# Designing a nanobody against TonB

The target is the energy transducer TonB from Cytophagales, possibly a single domain of it.

Target sequence: MHKRMVSSGDFPPPDTDPSFAGGWEAYEAYIKKNIKYPEVARRNGTQGEVQIAFVVRKTGEITDVKVEKSVSAEIDAEATRLISEMPNWIPATVGAKPVSIRLLIPMKFSLP

Starting nanobody (VHH), 112 residues: EVQLVESGGGLVQAGGSLRLSCVASGITLKNSPLAWYRQPPGNERDWVATIKIGFTMYADSVKGRFTVSRDNAKNTLYLQMNSLEPEDTATYYCWDADRKIWGQGTLVTVSS

Co-folded model of the target and the binder:
Amino acid sequence: MHKRMVSSGDFPPPDTDPSFAGGWEAYEAYIKKNIKYPEVARRNGTQGEVQIAFVVRKTGEITDVKVEKSVSAEIDAEATRLISEMPNWIPATVGAKPVSIRLLIPMKFSLP
Amino acid sequence: EVQLVESGGGLVQAGGSLRLSCVASGITLKNSPLAWYRQPPGNERDWVATIKIGFTMYADSVKGRFTVSRDNAKNTLYLQMNSLEPEDTATYYCWDADRKIWGQGTLVTVSS
């Protein structure tokens, strides 16, 4: 059986990825500027990498924020706040039309 | 010889879970954009999810029920499928976007 190339079926992949305006560098700058390391976490030395999901809607609006891999209650809450308070993203597209896409990204919390 | 081999498919009751694996040989999967696609009986192949460096994207149709992960030490891509529905019945394929190669597929049948 020969392999098939991806078809333009009912559910094509996006032509463009959803993105923070200015790219990943701008996203990282947003996180660095806005992160408020929870005092309980700092005091306890709590560090880790939260896996956090959200939907970039076809409007660019961020919705459906969910922690998929927890670190601690206070770290999870701060990660959720940072994602929820982002400016609108540039949505993904299919055939130049914006589409809603769920993303899962890591967010690292480290102490010096 | 370069190959992608899917496994883990089978018959499962609605509401159940399966984990699919895609093992690569002859190539290293590290840092490659990798994807899962599925082909329902009698239909075209549809995009399910893509994992890239730094994030994962999911099609709207599988929102919240499927998780992609990668184990670089085992050169393996995974698809964890939860809360399966009969509409998830399909042959599932992994795809290496850089090398443009498909696996042979693994059949998942979800019974009501």

All structures and outcomes here come from computation, and none has been measured. Numbering is sequential along each chain rather than by an antibody scheme. Substitutions are always in the binder, and each variant is compared with the parent sequence, the best design so far.

The starting binder lays CDR2 alongside a target strand, with backbone hydrogen bonds from T56 to target L104 and from Y58 to target R102. Binder K52 forms a salt bridge with target D17, in a loop. Binder F55 rests against target D17, W24 and L103, while M57 nestles among target P14, D17, P18, I101 and L103. In the framework, D46 touches target F11, and W47 bonds to that residue's backbone and lies against target P13, P14 and I101.

## Variant 1

Problem: What does G54R+T56V do in CDR2?

Solution: Predicted binding is stronger. Glycine only grazes target I105 and P106, whereas arginine lies against the helical target residue W24 and forms a salt bridge with target E28. Valine keeps threonine's backbone bond and adds nonpolar contact with target L104. Either could explain the gain, and both enter the parent sequence.

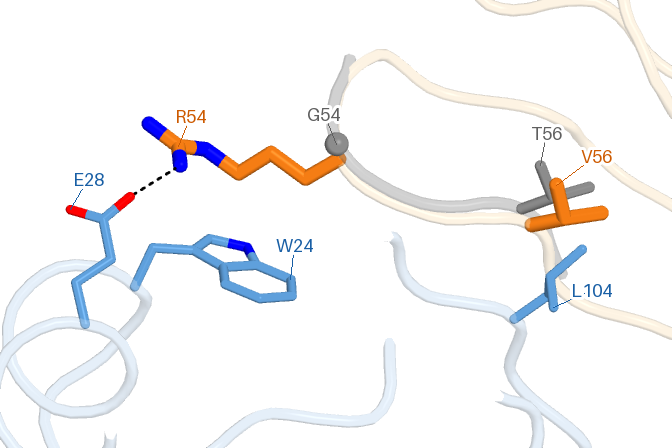
G54R+T56V beside target W24, E28 and L104, with old side chains gray, new ones orange and target residues blue. Each close-up shows one of several predicted models, with close polar atoms joined by dashes; some don't hold up in repeat predictions, and the text doesn't count them.

## Variant 2

Problem: How does the more polar pair M57Q+Y58E fare?

Solution: The pair is predicted to be severely damaging. No reliable pose emerges, so the new contacts are unknown. Methionine sits among target P14, D17, I101 and L103, largely nonpolar surroundings that may suit glutamine poorly. Tyrosine's ring against target R102 is also removed.

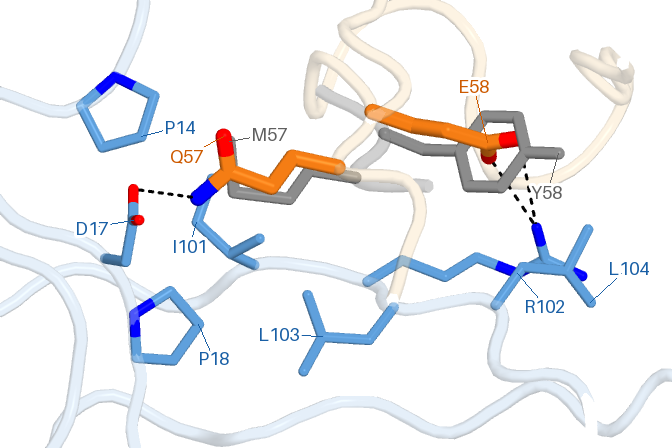
M57Q+Y58E with target P14, D17, I101, R102 and L103.

## Variant 3

Problem: What follows from R54K+I101V, in CDR2 and CDR3?

Solution: Predicted affinity is about unchanged. Lysine, also long and positive, reproduces arginine's contact with target W24 and its salt bridge with E28. Binder position 101 makes no lasting target contact with either side chain. The parent sequence stays.

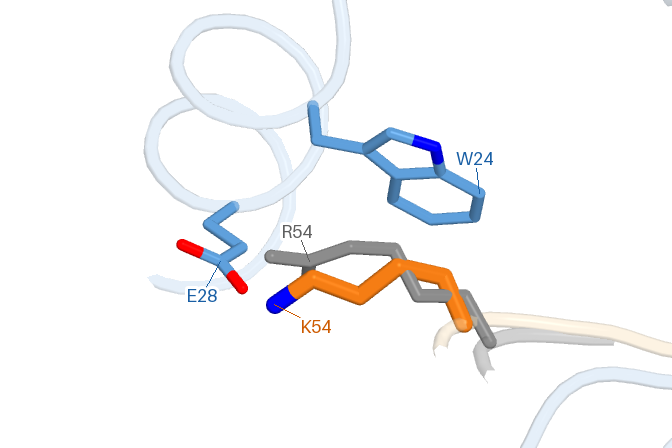
R54K with target W24 and E28.

## Variant 4

Problem: Is K52R+Y58N an improvement?

Solution: No, predicted affinity is much lower. Arginine retains the salt bridge to target D17. Asparagine keeps the backbone bond to target R102 but trades tyrosine's packing for another hydrogen bond, and binder V56 loses side-chain contact with target L104. Poorer packing along the strand is a plausible cause, though arginine may contribute.

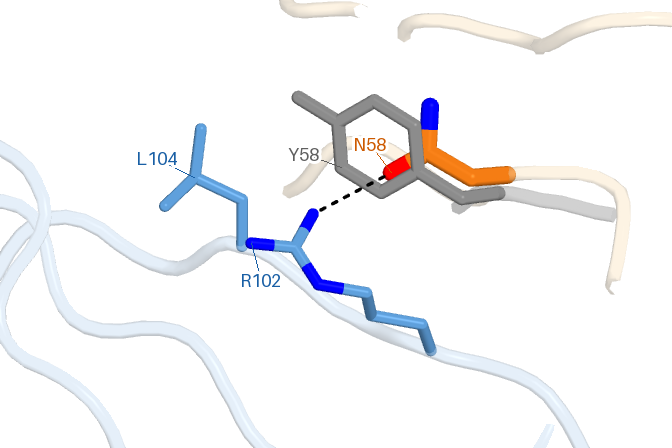
Y58N with target R102 and L104.

## Variant 5

Problem: What is the effect of K52V+M57Y?

Solution: The predicted effect is strongly negative, and the binder cannot be placed with confidence. Valine cannot form lysine's salt bridge with target D17, and a rigid tyrosine ring may not fit where methionine bends between the target's loop and strand.

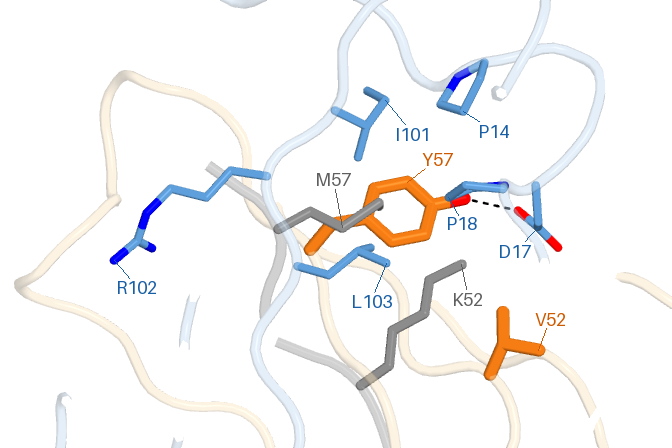
K52V+M57Y with target P14, D17, I101 and L103.

## Variant 6

Problem: What happens when F55L+V56W moves the aromatic ring along by one position?

Solution: This variant is expected to be a far weaker binder. Leucine still touches target W24 but gives up phenylalanine's contacts with D17 and L103. Tryptophan keeps the interactions with target L104 and reaches P106, which apparently does not compensate and may itself crowd the strand.

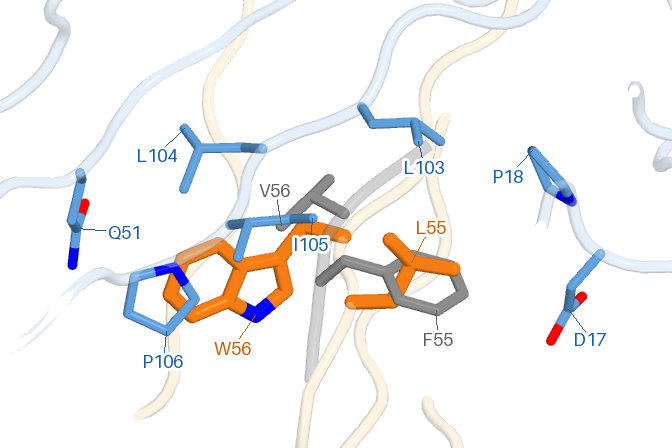
F55L+V56W with target D17, L103, L104 and P106.

## Variant 7

Problem: How does the hydrophobic pair R54F+V56I compare with the parent sequence?

Solution: Predicted binding is much weaker. Phenylalanine meets target W24 but cannot pair with E28, while isoleucine behaves like valine at target L104. Binder K52 gains packing against target D17 as M57 loses it, and Y58 now touches target L104. The missing charge is the most obvious suspect.

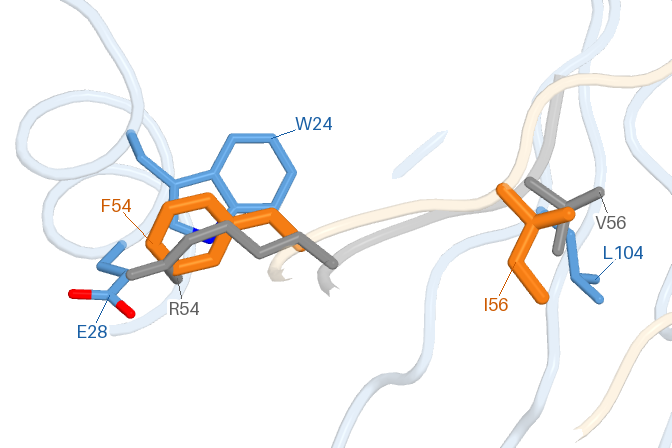
R54F+V56I with target W24, E28 and L104.

## Variant 8

Problem: What should be expected of V56Y+M57L?

Solution: A large drop in affinity is predicted. Tyrosine preserves the interactions with target L104. Leucine keeps target I101 and L103 and picks up P18, but loses P14 and D17. The binder shifts, and its F55 leaves target W24, suggesting that the branched leucine, the bulky tyrosine or both disturb the fit.

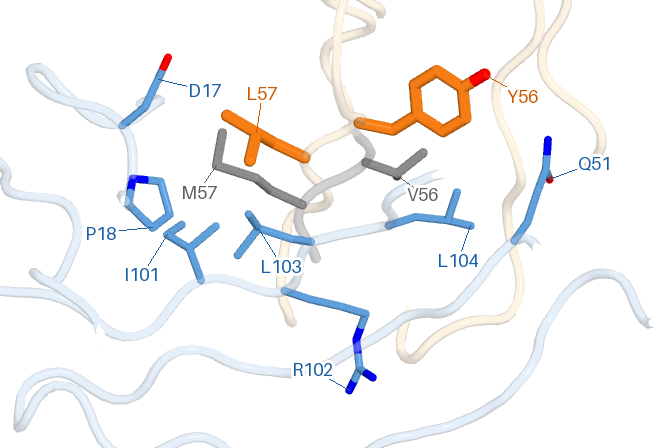
V56Y+M57L with target D17, P18, I101, L103 and L104.

## Variant 9

Problem: Does R54V+V56F help or hurt?

Solution: It is predicted to be very damaging, and no dependable binding arrangement is found. Valine lacks the length and charge that link arginine to target W24 and E28, while phenylalanine adds bulk beside target L104. Their effects cannot be separated.

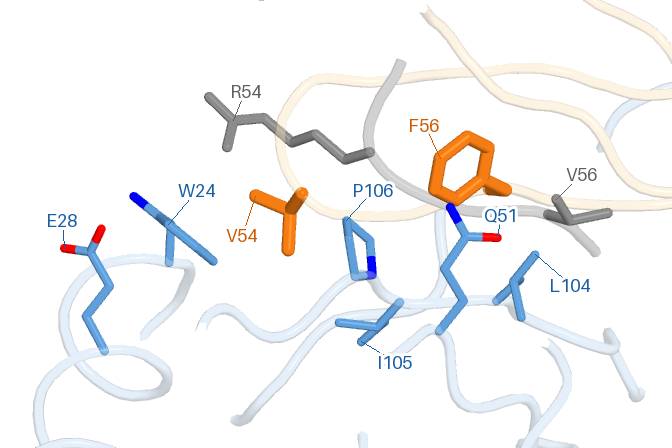
R54V+V56F with target W24, E28 and L104.

## Variant 10

Problem: R54G+Y58W restores the original glycine and enlarges a ring; what results?

Solution: Predicted affinity is far lower, with the pose left uncertain. Glycine gives up arginine's contacts with target W24 and E28. Since the starting design docks with glycine here, tryptophan may also fit badly beside target R102.

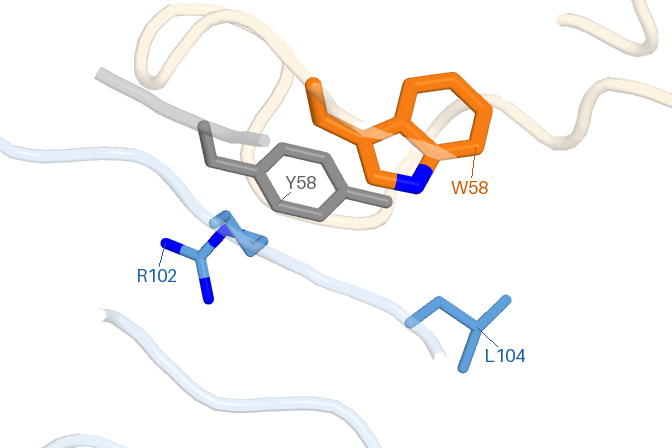
Y58W with target R102 and L104.

## Variant 11

Problem: How does the aromatic pair R54Y+V56F perform?

Solution: A much weaker binder is expected. Tyrosine touches target W24 without the salt bridge to E28, and phenylalanine keeps valine's interactions with target L104. The complex rearranges, and binder M57 loses target D17. Lost charge and added bulk are again both plausible causes.

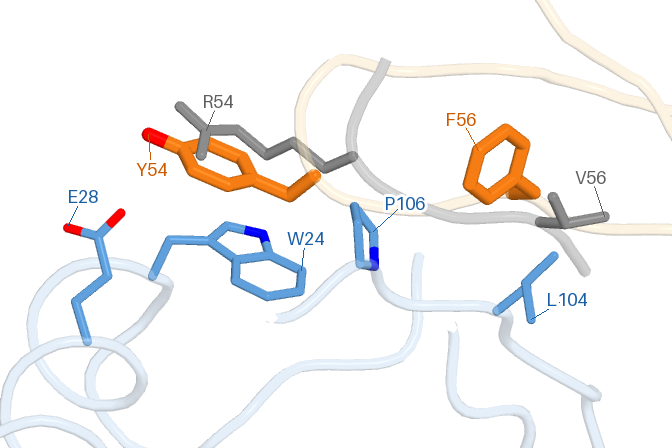
R54Y+V56F with target W24, E28 and L104.

## Variant 12

Problem: What does V56Y+Y58D do to predicted binding?

Solution: Predicted binding is far weaker. Aspartate touches target R102 and forms a salt bridge with it, but the backbone hydrogen bond there disappears. Tyrosine at 56 holds on to target L104, while binder M57 loses target D17. The new charge pair seems insufficient to offset disturbed strand pairing.

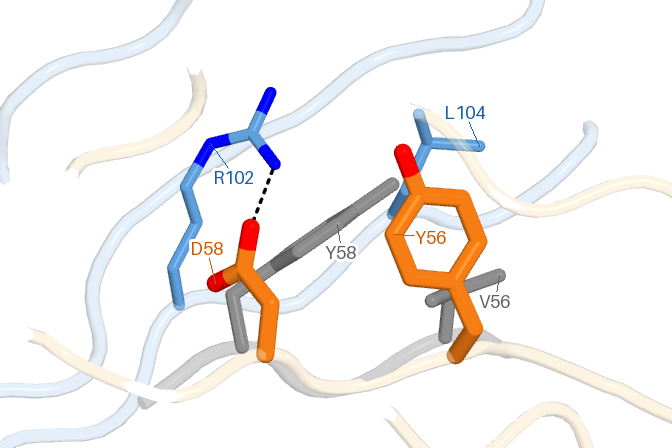
V56Y+Y58D with target R102 and L104.

## Variant 13

Problem: Where does F55Y+Y58E stand against the parent sequence?

Solution: The pair is predicted to be tolerated, with no clear gain. Tyrosine at 55 adds a hydrogen bond to target D17 and keeps touching D17 and L103, though not W24. Glutamate preserves both the backbone bond and the packing at target R102. This points toward M57Q as the trouble in variant 2, unless F55Y masks a cost here. Neither substitution is carried forward.

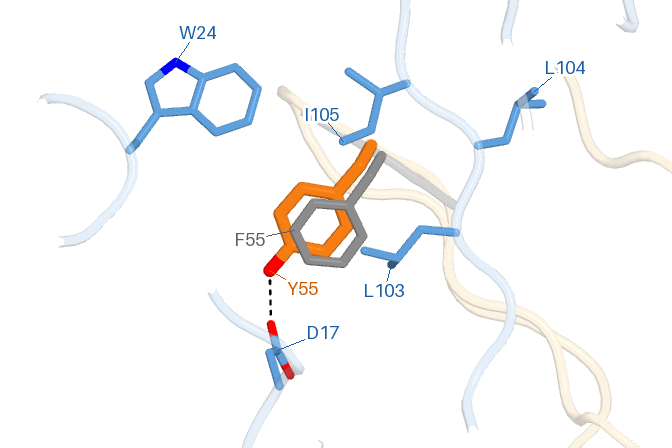
F55Y with target D17, W24 and L103.

## Variant 14

Problem: What is the outcome of R54L+V56W?

Solution: The predicted effect is heavily negative. Leucine keeps target W24 but drops the salt bridge with E28. Tryptophan retains the backbone bond and spreads over target L104, I105 and P106, and binder Y58 gains target L104. Broader nonpolar contact apparently cannot make up for the lost charge or the extra bulk.

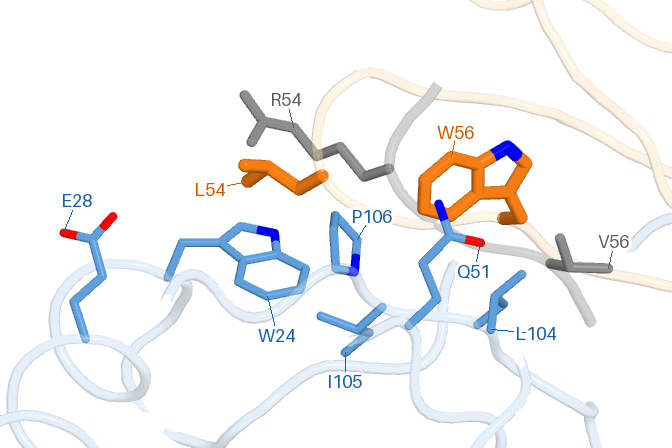
R54L+V56W with target W24, E28, L104, I105 and P106.

## Variant 15

Problem: How does Y58L+A97D, spanning CDR2 and CDR3, fare?

Solution: It is predicted to be advantageous. Leucine keeps the backbone bond and packing at target R102, so a ring is unnecessary there. Position 97 has no persistent target contact before or after, while binder D60 newly touches target S100. These contacts do not clearly explain the gain or assign it to either substitution. Both join the parent sequence.

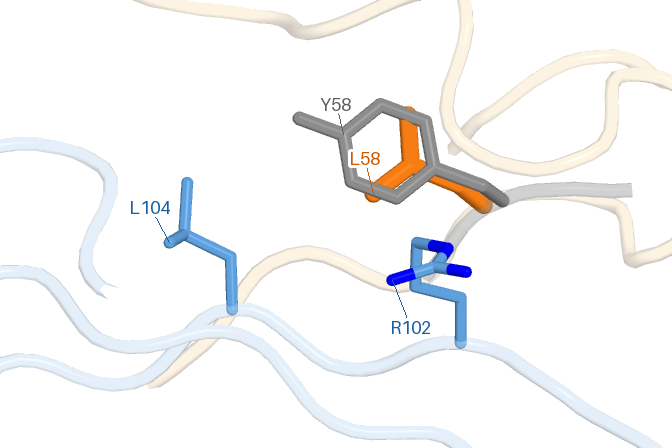
Y58L with target R102 and L104.

## Variant 16

Problem: What does K52L+F55W do to the new parent sequence?

Solution: Predicted affinity falls sharply, and no trustworthy pose is obtained. Leucine removes the charge that pairs with target D17, and tryptophan may be too large for phenylalanine's place among target D17, W24 and L103.

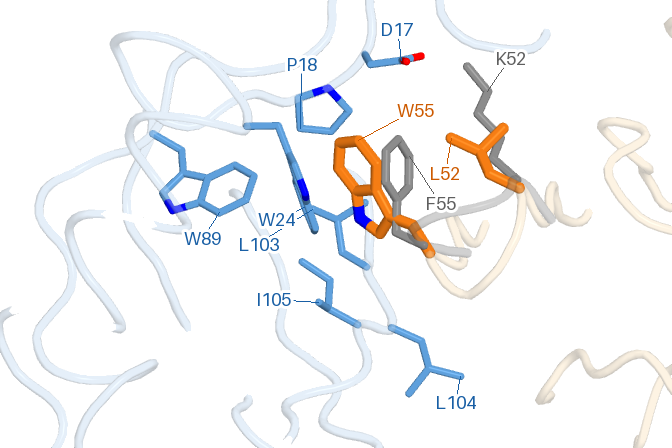
K52L+F55W, laid onto the earlier design's pose, with target D17, W24 and L103.

## Variant 17

Problem: Is V56F+L58V favorable?

Solution: No, it is expected to be a much weaker binder. Phenylalanine keeps target L104 and adds Q51, but valine loses the backbone bond to target R102 and only brushes R102 and L104. The binder moves: K52 gains packing against target D17, D46 leaves target F11, and W47 touches F11 but loses its backbone bond there and its contact with P14. Disruption at the strand seems to spread to the framework.

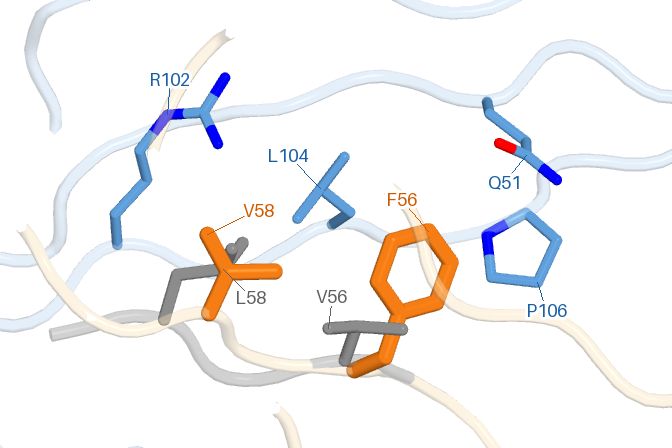
V56F+L58V with target Q51, R102 and L104.

## Variant 18

Problem: What comes of F55Y+A59V in CDR2?

Solution: Predicted affinity is higher. Tyrosine hydrogen-bonds to target D17 and lies against D17, L103 and I105, giving up W24. Valine reaches the nonpolar target F11, where alanine makes no lasting contact. Both are plausible contributors, neither is tested alone, and both are kept.

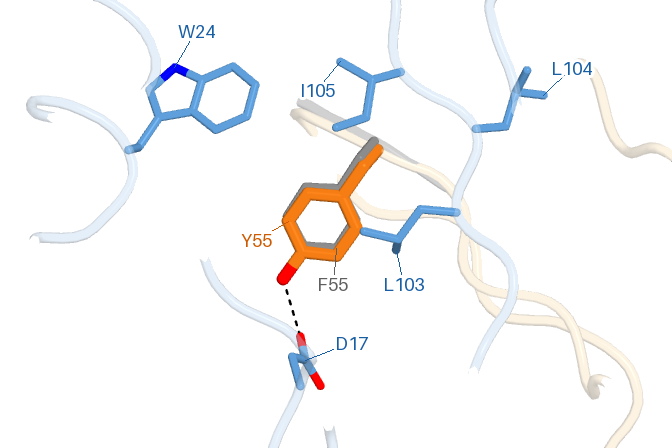
F55Y with target D17, W24, L103 and I105.

## What the target asks of a binder

The best design is variant 18, carrying G54R+F55Y+T56V+Y58L+A59V+A97D. Its modelled interface is confident, and its predicted binding is much stronger than that of the starting design.

Final sequence: EVQLVESGGGLVQAGGSLRLSCVASGITLKNSPLAWYRQPPGNERDWVATIKIRYVMLVDSVKGRFTVSRDNAKNTLYLQMNSLEPEDTATYYCWDDDRKIWGQGTLVTVSS

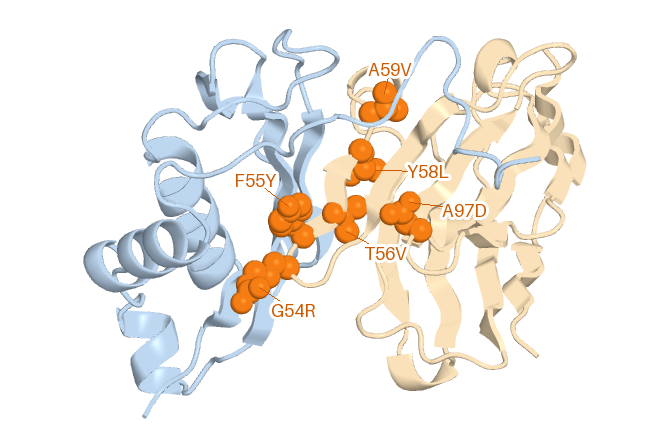
The final complex, with the target pale blue, the binder pale orange and side chains that differ from the start as orange spheres.

The predictions favor a CDR2 paired along the target strand, with binder positions 56 and 58 bonded to the backbones of target L104 and R102. Compact valine suits 56, and leucine suits 58, where tyrosine and glutamate also appear workable. Flexible methionine at 57 bridges the target's loop and strand.

They also favor lysine at 52 and phenylalanine or tyrosine at 55, both facing target D17. At 54, arginine or lysine lies against target W24 and can reach E28, although that salt bridge is absent from the final model.

Binder D46, W47, V59 and S61 gather around target F11, with valine supplying a small nonpolar contact. In the final model, binder D60 also pairs with target R57, and binder W95 and W102 touch target V6.

The predictions argue against uncharged residues at 52 or 54, aromatic residues at 56, replacing M57, and disturbing the backbone bond at 58. Because every variant combines substitutions, these preferences are inferences from recurring patterns.